Designing a minibinder against a Peribacillus endonuclease domain

A surface crowded with arginine and lysine poses a particular chemical problem. These side chains are long and flexible, with a stretch of hydrocarbon leading to a positive charge that is already well served by water, and a binder has to offer them something better than the solvent does. The site studied here was such a surface, mostly helical, on an endonuclease domain-containing protein from Peribacillus. All structures and binding effects described here came from computation, not from measurement.

Target sequence: MELDKCESPIEKKVLKALWMRDYKATTQYPIRRYRIDVALPEYCIAIECDGKAFHSSKKAKAHDRKRDAYLRSIGWKTLRFSGSTINRNMSKVITRIESEIQKKRSIT

Starting minibinder, 83 residues: NRKIRRIKRIIKRLKRQIRRKKRKLKRLRRLKRRLIREGKGPDNEEFDNTIVEIHATEDEIDELEFDVRFDEKQVARLERALQ

Computed backbone of the complex, before any changes:
């Protein structure tokens, strides 16, 4: 099942919340060598669920910036949410995603 | 009332972060212009890294500005509920 493909409970929470709102969200979506935690391919939105409680390393930040730059070059927007925000304020997460969806729709 | 004051303090902190990032963005844009004057452009390592940092900083500002707007709307809702 699609939920079983999620690598973390945090990803499952975001995916379920998007499905409850009838968005065509998928998990572990492949683009070239990258796998997107939660994707909205219809809108070219990548959603990264950061479950780490520790500060990311300089190398990890550089890798994220390089990945995000590649996705941007092919029209994809990356949104990052902490596990804390996902757990404590899902409405904020959804509102942020929907604001990006609105931006994509108004371009067309 | 206590929630409103707490959220207003968070908004103030977020706005300070936005100002810091806008100053960083200004420095990065100056660096980009300098690199162009030196004849550097796409496929030059320093130029490409600068572009990545500009876009990353712009995204960080967008997220912080969203957080401010979200928190400001929450304050407005709470203030109306007290009336």

The starting binder met the target mainly through its second helix. At one end of the interface, binder Val52 and Ala56 rested against target Arg65, which also formed salt bridges with binder Glu53 and Glu60 and lay near the like charge of Lys24 on the binder's first helix. In the middle, binder His55 touched target Arg72, and binder Asp59 paired with target Arg72 and Lys77. At the far end, binder Glu63, Phe66, Asp67 and Phe70 covered a patch formed by target Lys92, Thr95 and Arg96. A script chose the changes and applied them to the running best, which at first was this starting sequence.

Design 1 made the change His55Glu in the binder's second helix, where the histidine had lain against target Arg72. In simulations of the complex, the variant was predicted to bind less favorably than the running best, and it was dropped. No reliable binding position emerged. An acid beside an arginine looks attractive on paper, but the result suggested that a ring was more useful here than another negative charge.

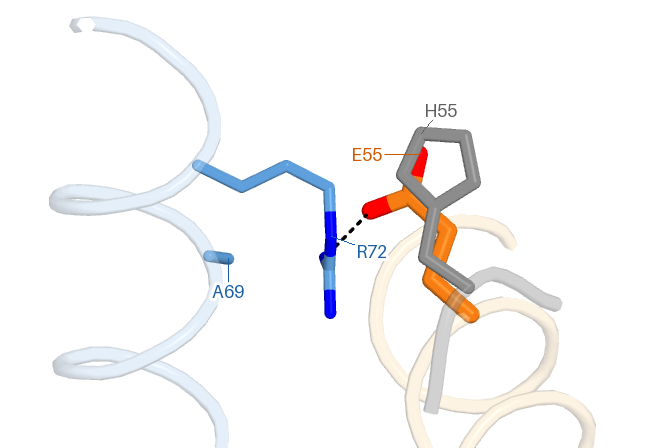
His55Glu beside target Ala69 and Arg72, with the old side chain in gray, the new one in orange and target residues in blue. Each close-up shows one of several predicted models, with close polar atoms joined by dashes; some don't hold up in repeat predictions, and the text doesn't count them.

Design 2 introduced Asp67Ala farther along the same helix, at an aspartate that had formed a salt bridge with target Lys92. With this change, the predicted affinity fell, and the aspartate was retained. The variant could not be placed on the target with confidence. Alanine generally suits a helix better than aspartate does, so the missing charge pair was the likelier cause.

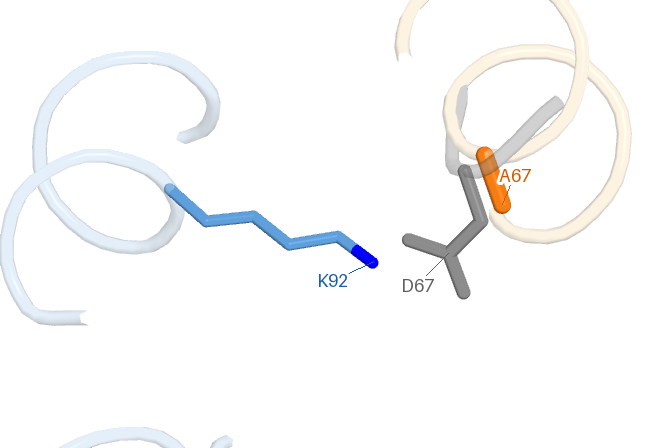
Asp67Ala beside target Lys92.

Design 3 tested His55Trp, again replacing the histidine that touched target Arg72. The model predicted that this greatly strengthened the interface, and the variant became the running best. Tryptophan kept the contact with target Arg72 and also reached target Ala69. The nearby acids shifted as well: binder Glu58 took over the pairing with target Arg72 from Asp59, and binder Asp62 gained a salt bridge to target Lys77. The broad indole ring probably suited a spot where it could cover both an alanine methyl group and an arginine side chain, although the rearranged charge pairs may have supplied part of the gain.

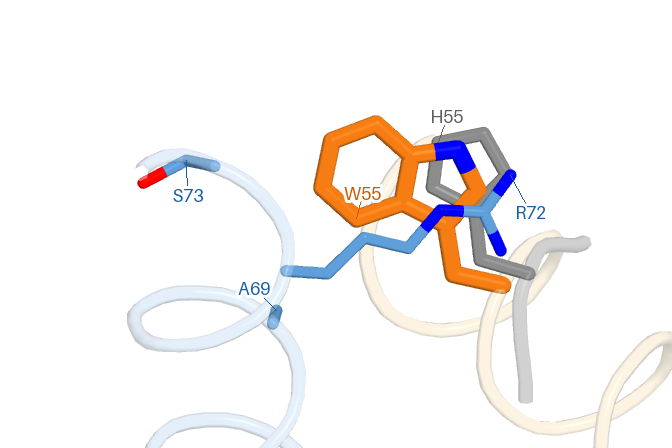
His55Trp with target Ala69, Arg72 and Ser73.

Design 4 combined Glu58Tyr and Glu60Gln. In the running best, binder Glu58 paired with target Arg72, while binder Glu60 only grazed target Arg65. Simulations predicted that the variant would bind far less favorably, and it was discarded. It gave no dependable arrangement from which to read contacts. Removing negative charge opposite so basic a surface was a plausible cause, but the cost could not be divided between the changes.

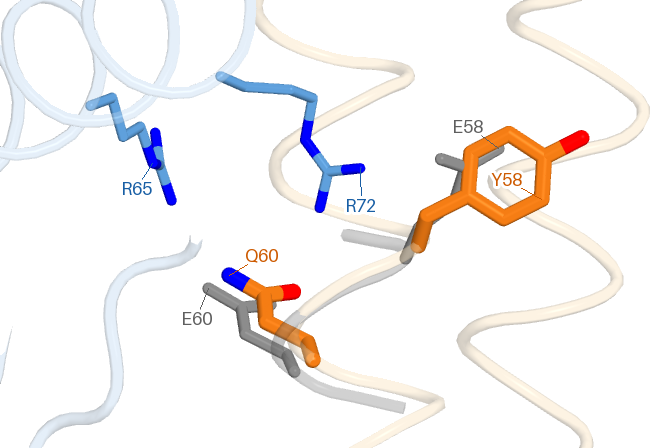
Glu58Tyr and Glu60Gln with target Arg65 and Arg72.

Design 5 made the single change Glu58Met, exchanging the acidic partner of target Arg72 for an uncharged chain of similar length. The computed affinity fell sharply, so the glutamate stayed. Methionine found no lasting contact with the target, and binder Asp59 resumed its pairing with target Arg72. That substitute bridge apparently did not make up for an acid at position 58, whose absence could also have accounted for design 4.

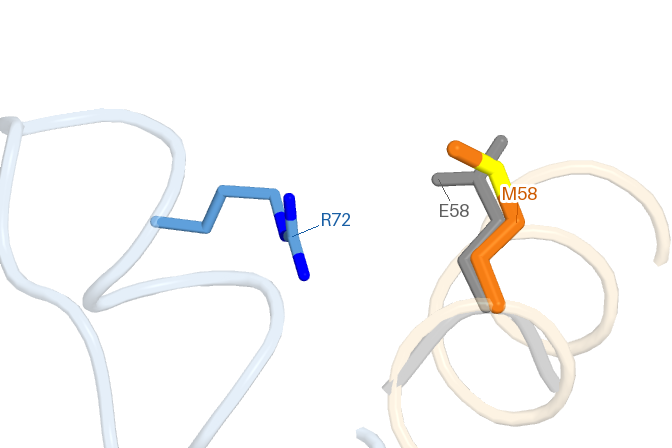
Glu58Met beside target Arg72.

Design 6 introduced Phe70Asp at the far end of the interface, where the phenylalanine had leaned on target Lys92. The change was predicted to weaken the interface severely, and it was not kept. The aspartate hardly reached the lysine. A short acid seemed unable to replace the broad contact that a ring can make along a lysine side chain, despite its complementary charge.

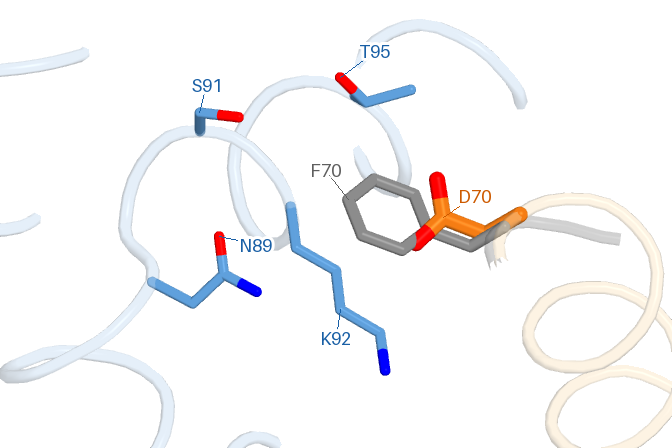
Phe70Asp with target Asn89, Ser91, Lys92 and Thr95.

Design 7 paired Trp55Phe with Glu60Lys. The tryptophan had covered target Ala69 and Arg72, and the glutamate had made marginal contact with target Arg65. From the simulations, the variant was expected to bind less favorably than the running best, and it was set aside. Phenylalanine touched the same residues as tryptophan, while the new lysine had no stable partner. Binder Asp59 regained target Arg72, but binder Glu63 lost its packing and salt bridge with target Arg96. The smaller ring, the added positive charge or both could have been responsible.

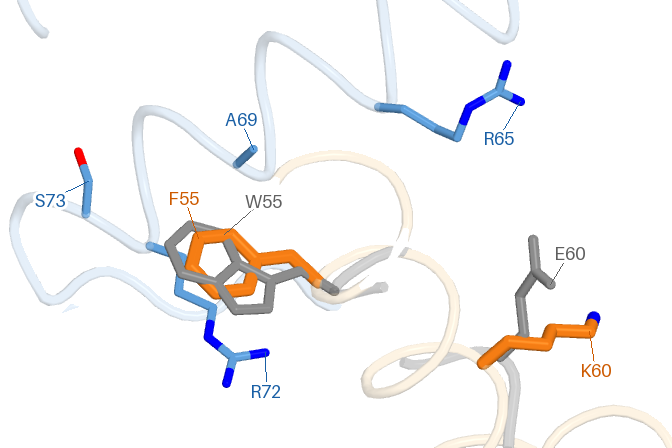
Trp55Phe and Glu60Lys with target Arg65, Ala69, Arg72 and Ser73.

Design 8 made the change Lys26Arg in the binder's first helix, at a residue with no consistent target contact. The predicted affinity stayed about where it was, and the running best was unchanged. Arginine did not engage the target either, and a swap that preserved charge outside the interface presumably had little to act on.

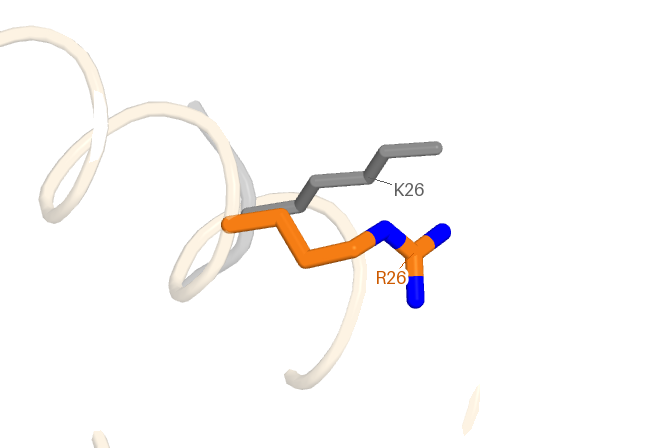
Lys26Arg, with no target residue close enough to be drawn.

Design 9 tested Phe66Pro in the second helix, where the phenylalanine had nestled among target Lys92, Thr95 and Arg96. The model predicted a much weaker interface, and the change was rejected. No trustworthy placement of the binder was found. Proline removed the aromatic surface and, lacking a backbone amide hydrogen, may also have distorted the helix. This design alone could not distinguish those effects.

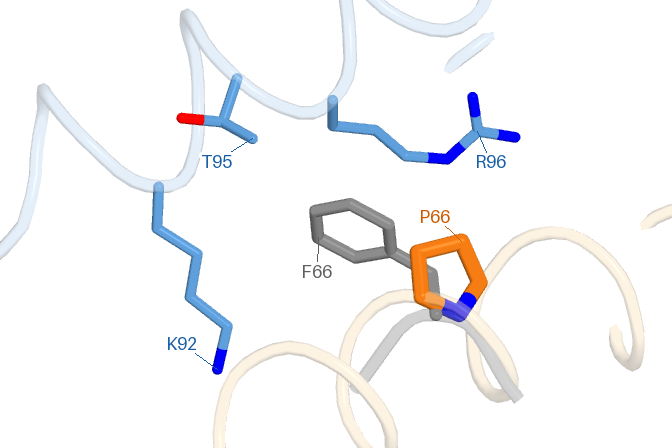
Phe66Pro with target Lys92, Thr95 and Arg96.

Design 10 combined Phe70Trp and Lys73Gly in the second helix. Binder Phe70 had rested on target Lys92, whereas binder Lys73 had no regular contact with the target. In simulations, the variant was predicted to bind more favorably, and it became the running best, carrying both changes forward along with Trp55. The new tryptophan spread across target Ser91, Lys92 and Thr95, and the glycine made no lasting contact. Binder Glu63 stopped packing against target Arg96 but kept the salt bridge. The wider ring offered the most visible explanation, though removing a positive charge could also have helped, and neither change was tested alone.

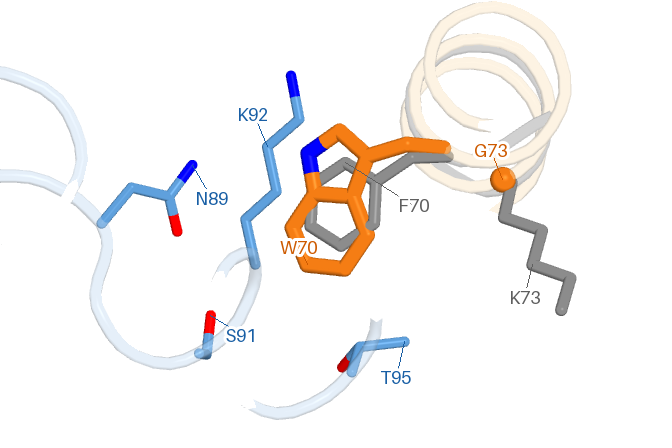
Phe70Trp and Lys73Gly with target Asn89, Ser91, Lys92 and Thr95.

Design 11 brought together Lys26Arg in the first helix and Asp71Asn in the second, neither at a residue that steadily touched the target. The modelled affinity was essentially unchanged, and the pair was not adopted. Both new side chains remained unengaged. Binder Glu63 recovered its packing against target Arg96 and binder Trp70 lost touch with target Ser91, shifts that were apparently minor or offset each other.

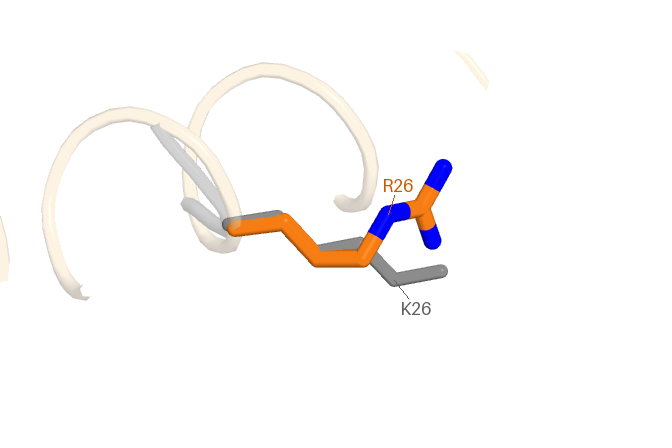
Lys26Arg, without any target residue near enough to show.

Design 12 introduced Phe66Glu, putting an acid in place of the ring that lay against target Lys92, Thr95 and Arg96. The modelled interface weakened greatly, so the phenylalanine remained. The bound arrangement was too uncertain to interpret. Since glutamate is comfortable in a helix and opposite in charge to the basic residues it faced, the result pointed to the ring's packing as the important feature.

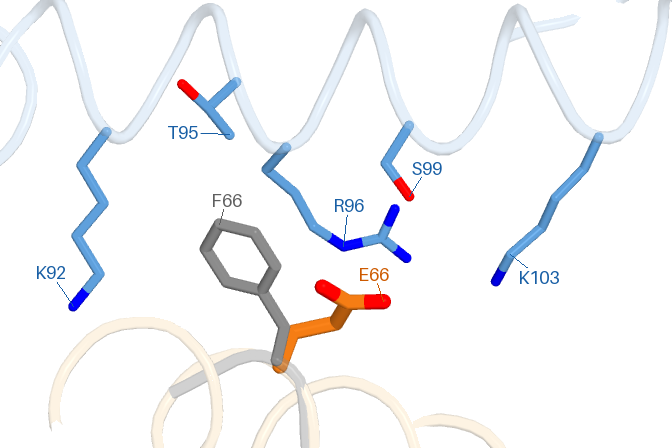
Phe66Glu with target Lys92, Thr95, Arg96, Ser99 and Lys103.

Design 13 tried Phe66His, offering a smaller, more polar ring to the same target Lys92, Thr95 and Arg96. In the simulated complex, this variant was predicted to bind far less favorably than the running best, and it was dropped. Histidine touched target Arg96 and made a hydrogen bond to target Ser99, but no longer covered target Lys92 or Thr95. Binder Asp62 gained a bridge to target Arg96 while coming near the like charge of target Glu100. Together with the proline and glutamate variants, this suggested that position 66 needed a sizeable nonpolar surface for which new polar contacts were a poor exchange.

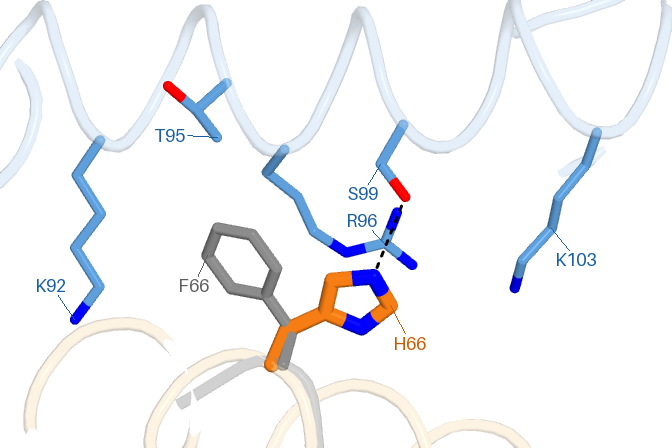
Phe66His with target Lys92, Thr95, Arg96, Ser99 and Lys103.

Design 14 combined Lys26Arg with Glu79Lys, the latter near the end of the binder's second helix. Neither original residue had a persistent partner on the target. The predicted affinity held roughly level, and the running best stood. The replacements also stayed out of contact, suggesting that even a charge reversal could be tolerated away from the binding face.

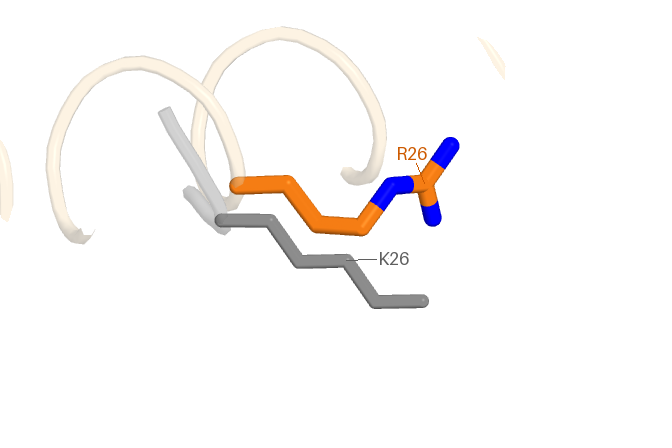
Lys26Arg, with no target residue in drawing range.

Design 15 made the changes Glu58Asp and Glu63Asp, at the binder acids that paired with target Arg72 and Arg96, respectively. The model predicted a weaker interface, and both glutamates were retained. The aspartates nevertheless formed the same salt bridges, and target Arg72 gained a backbone hydrogen bond with binder Trp55 and a bridge with binder Asp59. The contacts therefore did not explain the loss. Shorter side chains may have imposed poorer geometry at one position or both.

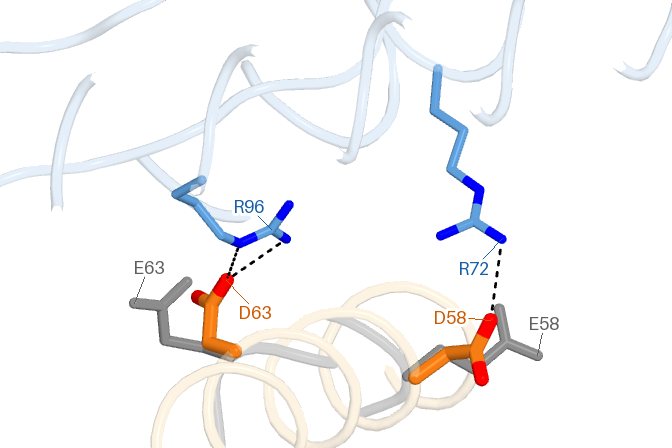
Glu58Asp and Glu63Asp with target Arg72 and Arg96.

Design 16 joined Ala56Tyr to Asp62Ile. Binder Ala56 had sat against target Arg65, and binder Asp62 had paired with target Lys77. The computed binding was far less favorable than for the running best, and neither change was kept. Tyrosine still touched target Arg65, while isoleucine merely brushed target Arg96, and binder Asp59 again picked up target Arg72. Losing the charge pair was a likely contributor, but the added bulk at position 56 could also have mattered.

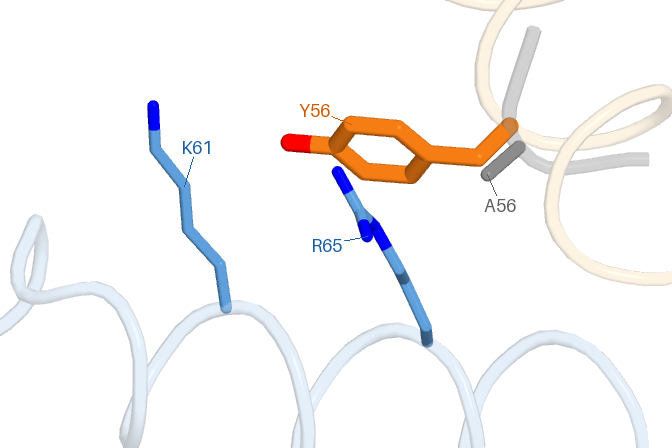
Ala56Tyr with target Lys61 and Arg65.

Design 17 introduced Asp62Pro and Asp67Ile, at the binder aspartates that bridged to target Lys77 and Lys92, respectively. The computed affinity dropped steeply, and the variant was discarded. It settled into no convincing position on the target. The loss of both acids fitted the earlier results at these positions, and a proline within the binding helix may have added to the damage.

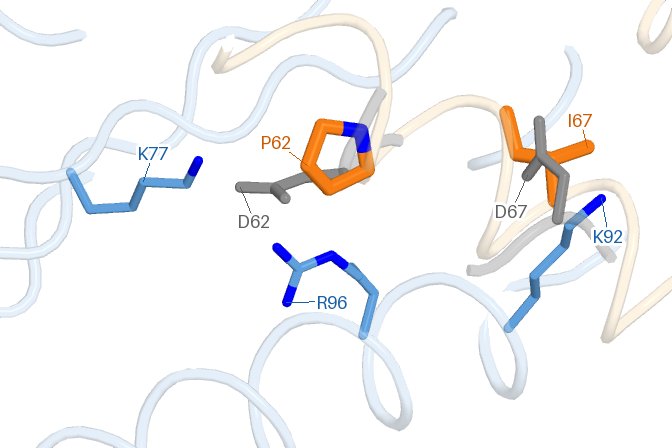
Asp67Ile and Asp62Pro with target Lys77, Lys92 and Arg96.

Design 18 tested Lys3Glu near the start of the binder's first helix, where the lysine had no sustained contact with the target. This left the modelled interface about as strong as before, and the running best was not replaced. The glutamate found no partner either. Simply making the binder more negative seemed to offer little when the charge was not placed against a basic target residue.

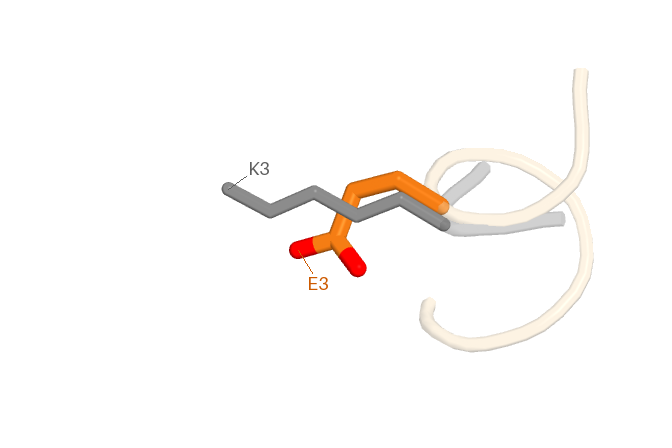
Lys3Glu, with no target residue close enough to appear.

Design 19 combined Ala56Phe and Asp62Gly, replacing the alanine beside target Arg65 and the aspartate paired with target Lys77. From the simulations, the variant was expected to bind far less favorably than the running best, and it was rejected. Phenylalanine touched target Arg65 and Asp68, while glycine held no stable contact. Binder Val52 lost its packing against target Arg65, and binder Asp59 regained target Arg72. The large ring may have crowded its neighbor, and glycine both removed a salt bridge and probably loosened the helix. As in design 16, the effects of the two positions could not be separated.

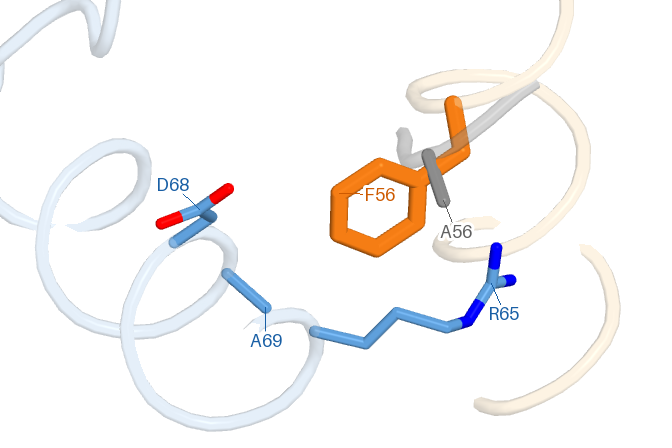
Ala56Phe with target Arg65, Asp68 and Ala69.

The best design overall was design 10, which carried His55Trp, Phe70Trp and Lys73Gly. It was predicted to bind far better than the starting sequence, and its interface was modelled with confidence.

Final sequence: NRKIRRIKRIIKRLKRQIRRKKRKLKRLRRLKRRLIREGKGPDNEEFDNTIVEIWATEDEIDELEFDVRWDEGQVARLERALQ

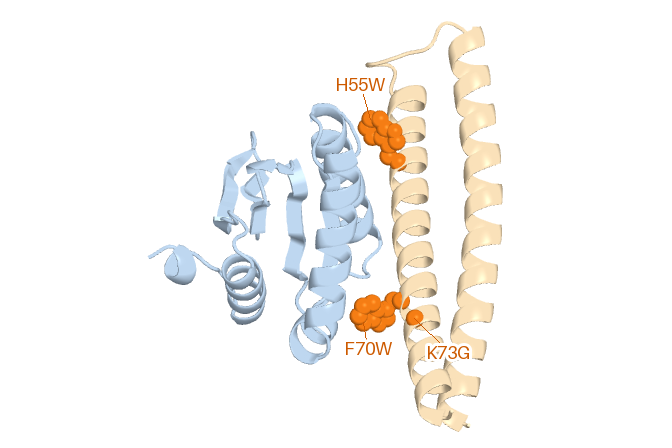
The whole final complex, with the target in pale blue, the binder in pale orange and the side chains that differ from the start as orange spheres.

For this target, the predictions favored a helix that presented aromatic rings interspersed with well-placed acids. Binder position 55 did best with tryptophan, which in the final complex covered target Ala69, Arg72 and Ser73. Position 66 favored phenylalanine, lying against target Lys92, Thr95 and Arg96, over every replacement tried. Position 70 favored a large ring beside target Lys92, with tryptophan preferred in the company of Lys73Gly. Acids fared worse at all three positions, even with positive charges close by.

Between the rings, the predictions favored binder Glu58 opposite target Arg72 and binder Asp67 opposite target Lys92, each supported by a single change. Binder Asp62 opposite target Lys77, binder Glu63 opposite target Arg96 and the binder's small Ala56 beside target Arg65 also appeared worth keeping, though that evidence came from paired changes. Binder Val52 and Glu53 at target Arg65, and binder Asp59 at target Lys77, completed the interface but were never varied, and Asp59 also lay near the like charge of target Asp68. The predictions argued against trading the rings for small or polar side chains, removing the paired acids, shortening Glu58 and Glu63 together, or putting proline in the binding helix, while changes confined to positions away from the target made little difference.